# Fitting a nanobody to a mixed charged and nonpolar surface

This site, on a DUF4936 domain-containing protein from Burkholderiales, places glutamates and arginines beside alanines, leucines and a proline. A binder has to cover the nonpolar surface without burying charges that lack partners. All structures and effects described here come from computation rather than experiment.

Target: MSDDFAALTATLPRSLFVYYRVPLAHQAAAREAINEIQQRLHEEHPGLTTRLMQRADTLEGSPEATWMEVYEHPNGVNAACEARLRDLADALPQGLIGARHVETFCPMASGL

Starting nanobody: EVQLVESGGGLVQAGGSLRLSCVASGITFGDSFKAWYRQPPGNERDWVATIFKKYIFYADSVKGRFTVSRDNAKNTLYLQMNSLEPEDTATYYCWDMWRNIWGQGTLVTVSS

Backbone model:
Amino acid sequence: MSDDFAALTATLPRSLFVYYRVPLAHQAAAREAINEIQQRLHEEHPGLTTRLMQRADTLEGSPEATWMEVYEHPNGVNAACEARLRDLADALPQGLIGARHVETFCPMASGL
Amino acid sequence: EVQLVESGGGLVQAGGSLRLSCVASGITFGDSFKAWYRQPPGNERDWVATIFKKYIFYADSVKGRFTVSRDNAKNTLYLQMNSLEPEDTATYYCWDMWRNIWGQGTLVTVSS
């Protein structure tokens, strides 16, 4: 079981990591907006887990924060969920948050 | 089951004012993103303004001239348009992001 690399590789779940800058003046509105998007995705995609995090080492006096959204699912984040997230985020007011950077990751296969 | 109906469009002279209404039916209006968009003749839809809870955002092209407001008792979203310019000529649409529902649009024509 542990050494079936082909089966493990073929089924590795993809996760989405989304980061961007947020002007300090917008943080309250942006937090509520992202929370509602994530709530909607939870309702539409059973089993989806989401997090909203911020850069822990933000310097005092910085005019912006850096946020990270994390999306995970046991079966991987599917194309429908990814497209829905894009559509909801694209509908946010211009300038509420900075440009969104999306990266996809999967677990490393257990190759020992 | 959920509908948005815009009204109040018409012909107005440059420098004039017009108030658009968007009446929602089948839901309580105020707990999700609502937006005004406009589509100039022969062009794509452009974002105008968004209201979300207590937060209101405007496109730079309308800031200071347009005001969004809400009347929860009437389940109605308003767009007050002042100092109208010919470039404001468009079909104006109300949009609910949560449900991805658009109204039918109301035409505003601003003459020189």

Numbering is sequential along each chain, with no antibody scheme. Each design is compared with the template, the best sequence so far.

## Contacts along the target's helices

With S to R at position 32 and M to H at position 97, computed binding goes down. In the template, S32 only grazes target E36, while M97 lies against target L88 and A91. The variant has no reliable pose, so its contacts cannot explain the drop.

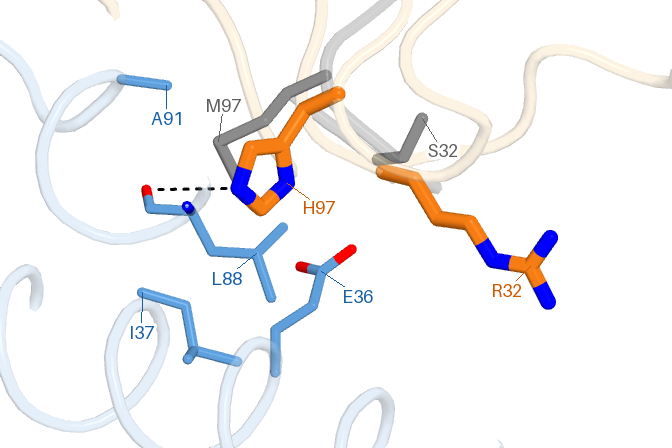
S to R at 32 and M to H at 97 near target E36, L88 and A91, with old side chains gray, new ones orange and target residues blue. Only one of the repeated predictions is pictured each time, with dashes for its possible hydrogen bonds; some don't hold up in repeat predictions, and the text doesn't count them.

The next design combines F to A at position 52, Y to L at 55, M to F at 97 and W to Q at 98. The modelled interaction gets much weaker, with no dependable pose. Three aromatics that covered the target helix from A28 to R40 disappear together, plausibly sacrificing too much surface.

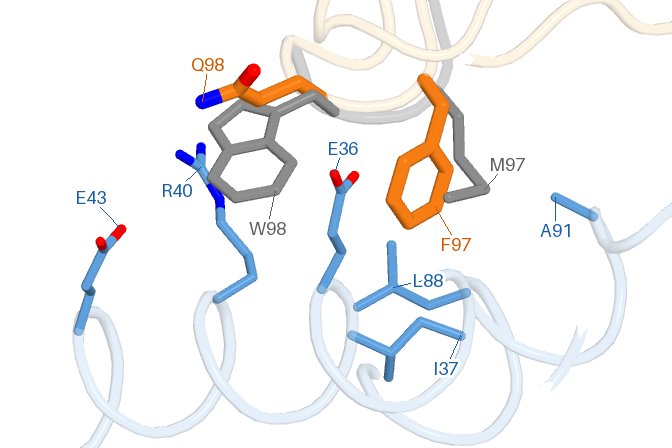
M to F at 97 and W to Q at 98, overlaid on the template's pose near target E36, R40 and L88.

Changing T to Y at position 50 and W to Y at 98 is predicted to impair binding severely. No convincing pose emerges. Tyrosine may be too bulky where T50 meets target P93, or too small to replace W98 against target E36 and R40.

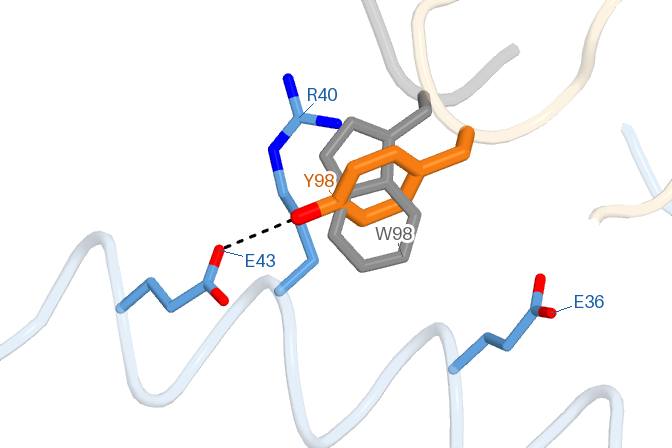
W to Y at 98 beside target E36, R40 and E43.

## The aromatic patch around position 52

F to L at position 33 with F to I at 52 leaves computed binding about the same. L33 gives up the ring's packing on target A33 and L92 but makes a backbone hydrogen bond to target E36. I52 keeps target E32 and A33, trading E36 for P93. The binder's K53 and Y55 lose their polar bonds to target E32, so gains and losses may cancel.

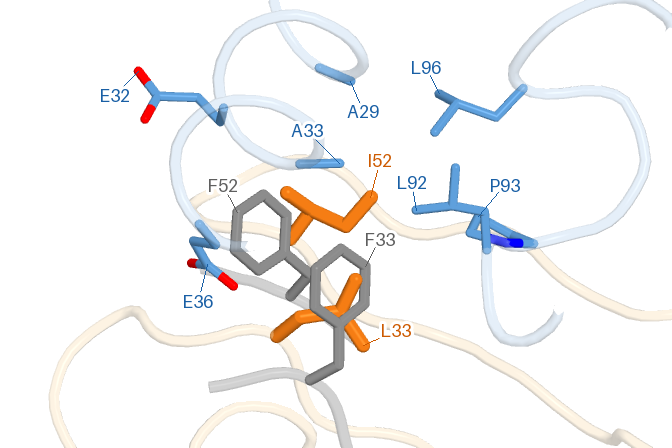
F to L at 33 and F to I at 52 among target E32, A33, E36 and P93.

The modelled interaction gets weaker with F to L at position 52 and M to L at 97. L52 touches the same target residues as the phenylalanine, but L97 keeps only target L88, losing A91. Y55's hydrogen bond to target E32 also goes. W98's new contacts with target Q39 and E43 apparently do not compensate.

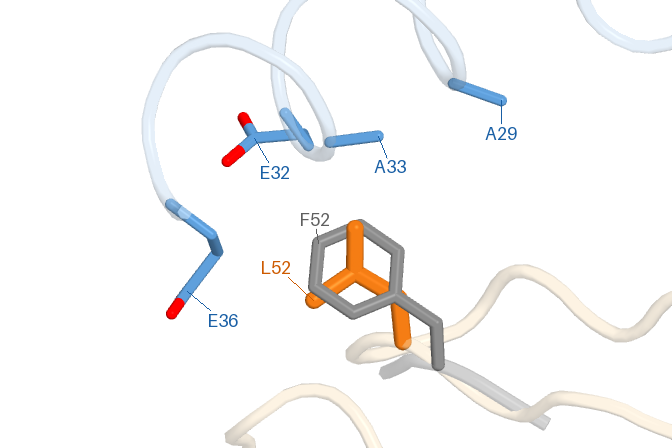
F to L at 52 facing target E32, A33 and E36.

For D to R at position 31, F to N at 33, T to P at 50 and F to L at 52, computed binding goes down sharply. The pose is uncertain. Asparagine seems a poor match for target A33 and L92, which F33 covered, and proline could distort the binder's strand, but neither is tested alone.

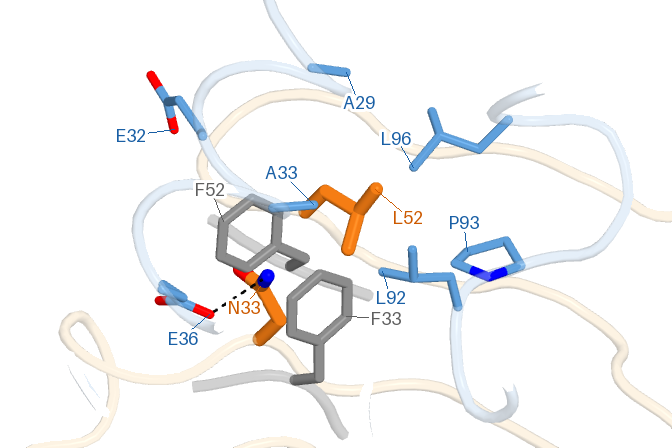
F to N at 33 and F to L at 52 near target A33, E36 and L92.

Combining F to L at position 52, Y to F at 55, F to L at 57 and W to F at 98 is predicted to impair binding greatly, leaving no trustworthy pose. Each mutation shrinks a contacting side chain, including F57 against target A29, P93 and L96. Staying hydrophobic does not appear to be enough.

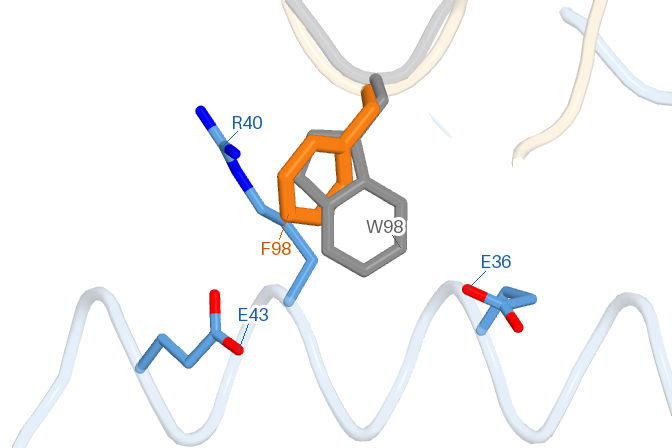
W to F at 98 next to target E36, R40 and E43.

## CDR3 and CDR1 around target E36

With D to N at position 31 and W to Q at 98, the modelled interaction gets far weaker and the placement is unreliable. D31 hardly reaches target E36, so losing the broad indole against target E36 and R40 is the likelier cause.

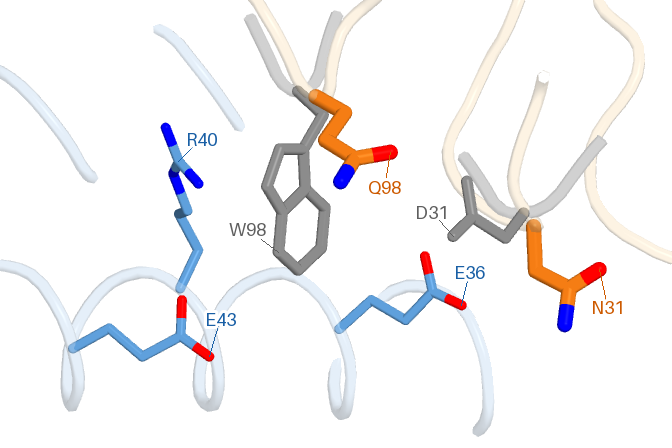
D to N at 31 and W to Q at 98, superimposed on the template's pose near target E36 and R40.

Y to V at position 55 plus W to Y at 98 sends computed binding down steeply, again without a credible pose. Valine probably cannot span target A28, A29 and E32 as Y55 does. Every replacement of W98 accompanies a large drop, though always alongside other mutations.

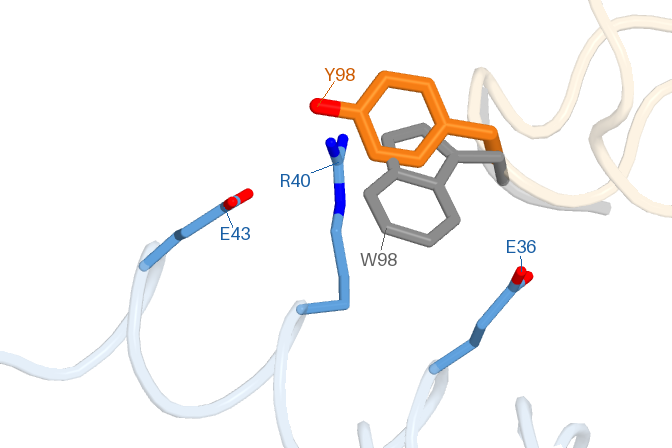
W to Y at 98, placed on the template's pose by target E36, R40 and E43.

Pairing S to R at position 32 with F to W at 33 is predicted to improve binding, and this becomes the template. Where serine hardly made contact, R32 forms a salt bridge with target E36 and a hydrogen bond to target Q39. W33 retains target A33 and L92 and adds I37 and A91, suggesting room for a larger ring. Y55 loses its hydrogen bond to target E32. R32 also appeared in a weaker design, so its value may depend on its neighbours.

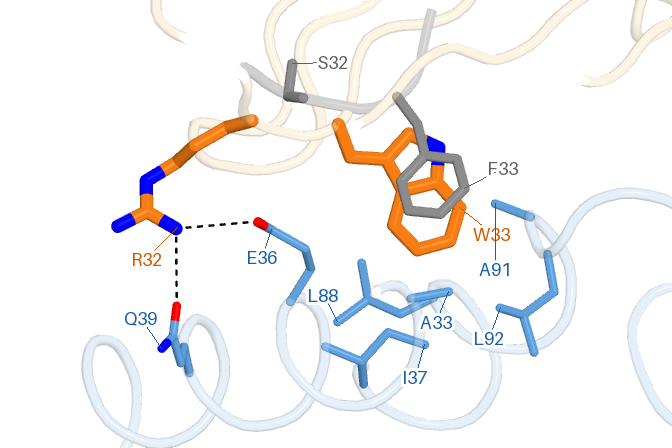
S to R at 32 and F to W at 33 with target E36, Q39, I37 and L92.

## CDR2 and CDR3 on either side of the site

After F to I at position 52 and R to H at 99, computed binding goes up, and both carry forward. I52 stays on target E32 and A33 but leaves A29, and neither residue at 99 touches the target consistently. These contacts do not explain the gain.

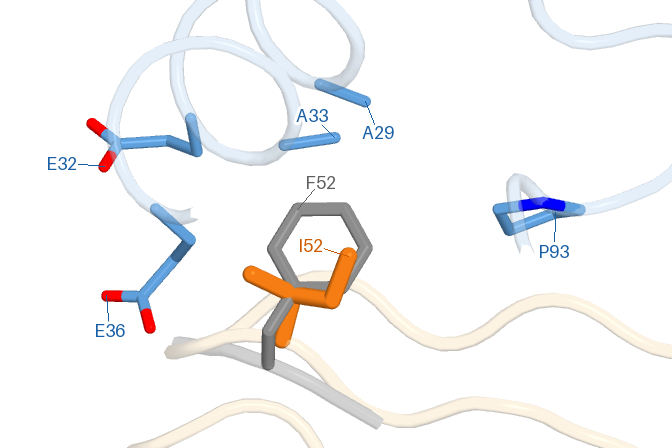
F to I at 52 near target A29, E32 and A33.

With K to A at position 53 and M to H at 97, the modelled interaction gets weaker. A53 still touches target E32, but without lysine's complementary charge. H97 hydrogen-bonds to target E36 and the L88 backbone, while methionine's packing on target R40 and L88 is lost. The new bonds may not repay those losses.

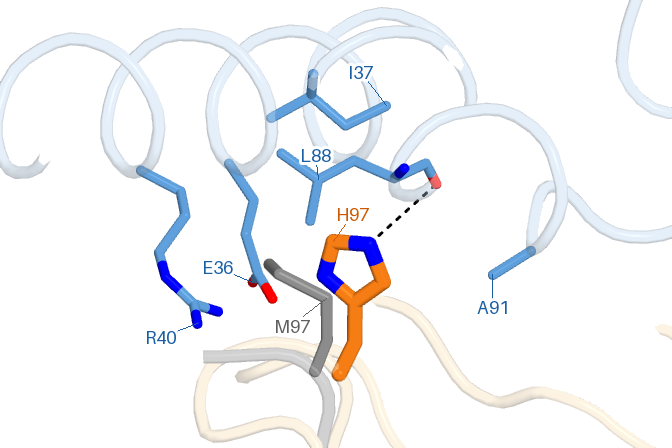
M to H at 97 among target E36, R40 and L88.

The same K to A at 53 and M to H at 97, joined by K to Q at position 34 and N to Q at 100, make the modelled interaction stronger. All four enter the template. H97 makes both hydrogen bonds and now also packs against target L88. Q100 reaches target L88 too, whereas asparagine only brushed target R84. W98 gains a backbone hydrogen bond to target E36, though R32 loses its bond to target Q39.

The two glutamines together account for the reversal. Q100's extra reach is a plausible reason, but Q34, despite making no lasting target contact, could help indirectly.

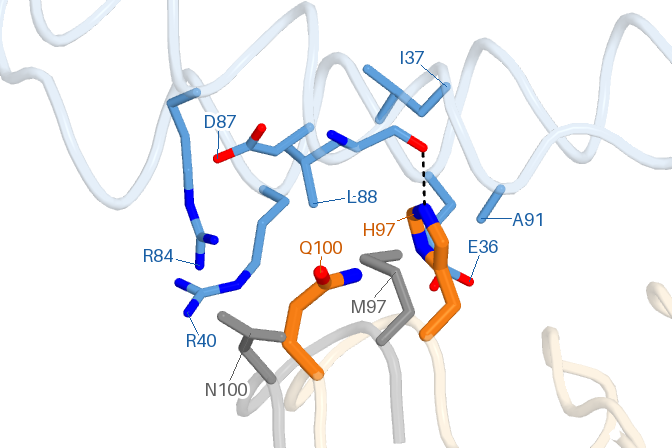
M to H at 97 and N to Q at 100 near target E36, R84 and L88.

## Positions 55 and 57 at the helix and loop

R to P at position 32, T to E at 50, Y to L at 55 and F to I at 57 are together predicted to impair binding heavily. No pose is well defined. Proline cannot supply the salt bridge to target E36, glutamate brings charge toward target P93, and both rings over target A29 are gone. Any of these could contribute.

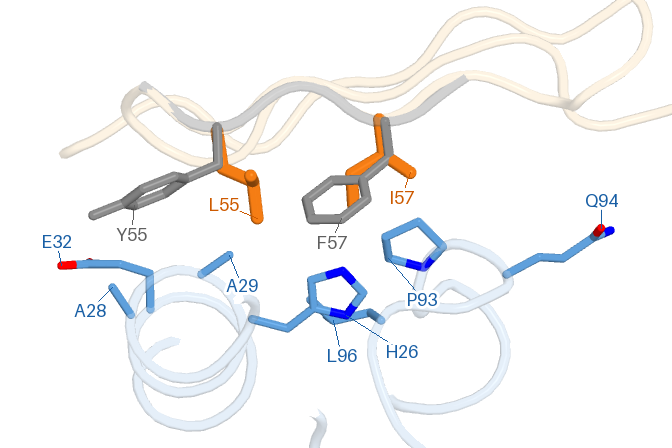
Y to L at 55 and F to I at 57, overlaid on the template's pose near target H26, A29 and P93.

Computed binding goes down a long way with R to L at position 32 and F to S at 57, and the pose is again doubtful. Leucine cannot pair with target E36, and serine is probably too small and polar to cover target H26, A29, P93 and L96.

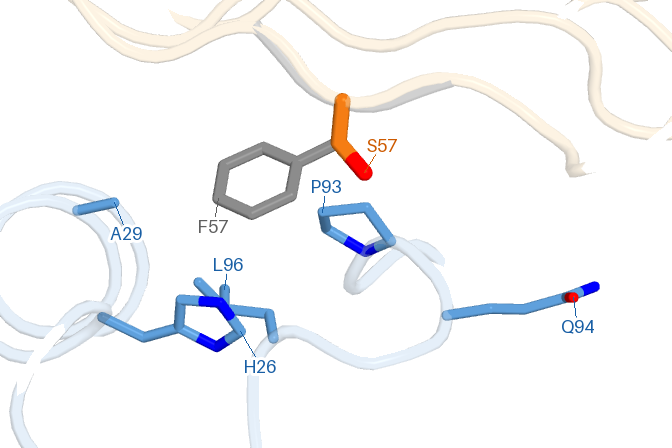
F to S at 57, set on the template's pose beside target H26, A29, P93 and L96.

Y to L at position 55 with H to R at 97 makes the modelled interaction weaker. L55 exchanges target A28 for H26. R97 forms a salt bridge with target E36 and keeps the bond to the L88 backbone, but no longer packs on L88. The binder shifts, with W33 leaving target E36 and I37, and W47 leaving target P93. Added charge pairing seems not to offset the lost fit.

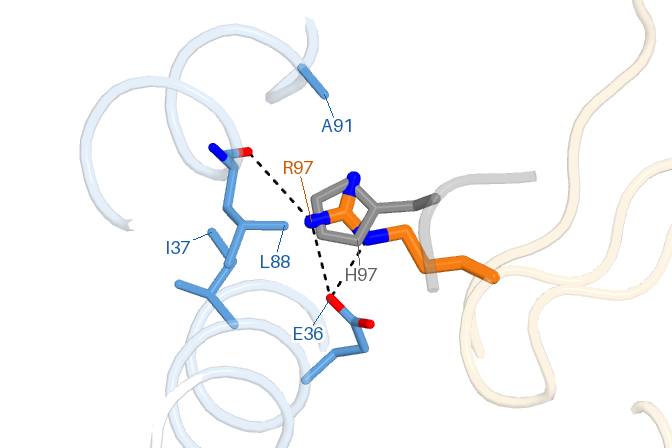
H to R at 97 near target E36, I37 and L88.

## What the whole interface asks for

The best design is the template that gained Q34, A53, H97 and Q100. Its computed binding is far stronger than the starting nanobody's, and its interface is modelled with confidence.

Best design: EVQLVESGGGLVQAGGSLRLSCVASGITFGDRWQAWYRQPPGNERDWVATIIAKYIFYADSVKGRFTVSRDNAKNTLYLQMNSLEPEDTATYYCWDHWHQIWGQGTLVTVSS

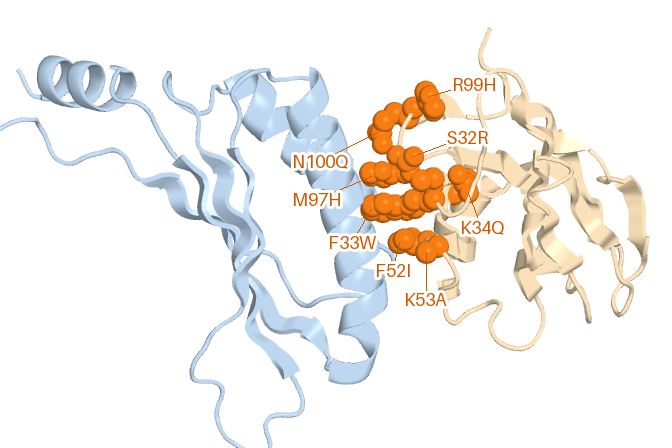
The complete complex, with the target pale blue, the binder pale orange and side chains that differ from the start as orange spheres.

The predictions favor large aromatics in the binder: W33 over target A33, I37, A91 and L92, F57 across target A29, P93 and L96, and W98 along target E36 to E43. Y55 and W47 cover the edges, while compact T50 and I52 suit the space by target P93.

They also favor polar partners for target E36, namely positively charged R32 and hydrogen-bonding H97, the latter only when accompanied by Q34 and Q100. Target E32 appears not to need a salt bridge.

Avoid shrinking the side chains at 55, 57 or 98, placing bulk, charge or proline at 50, or adding a charge pair at the cost of packing. Every design changes several positions, so these preferences are best supported as combinations.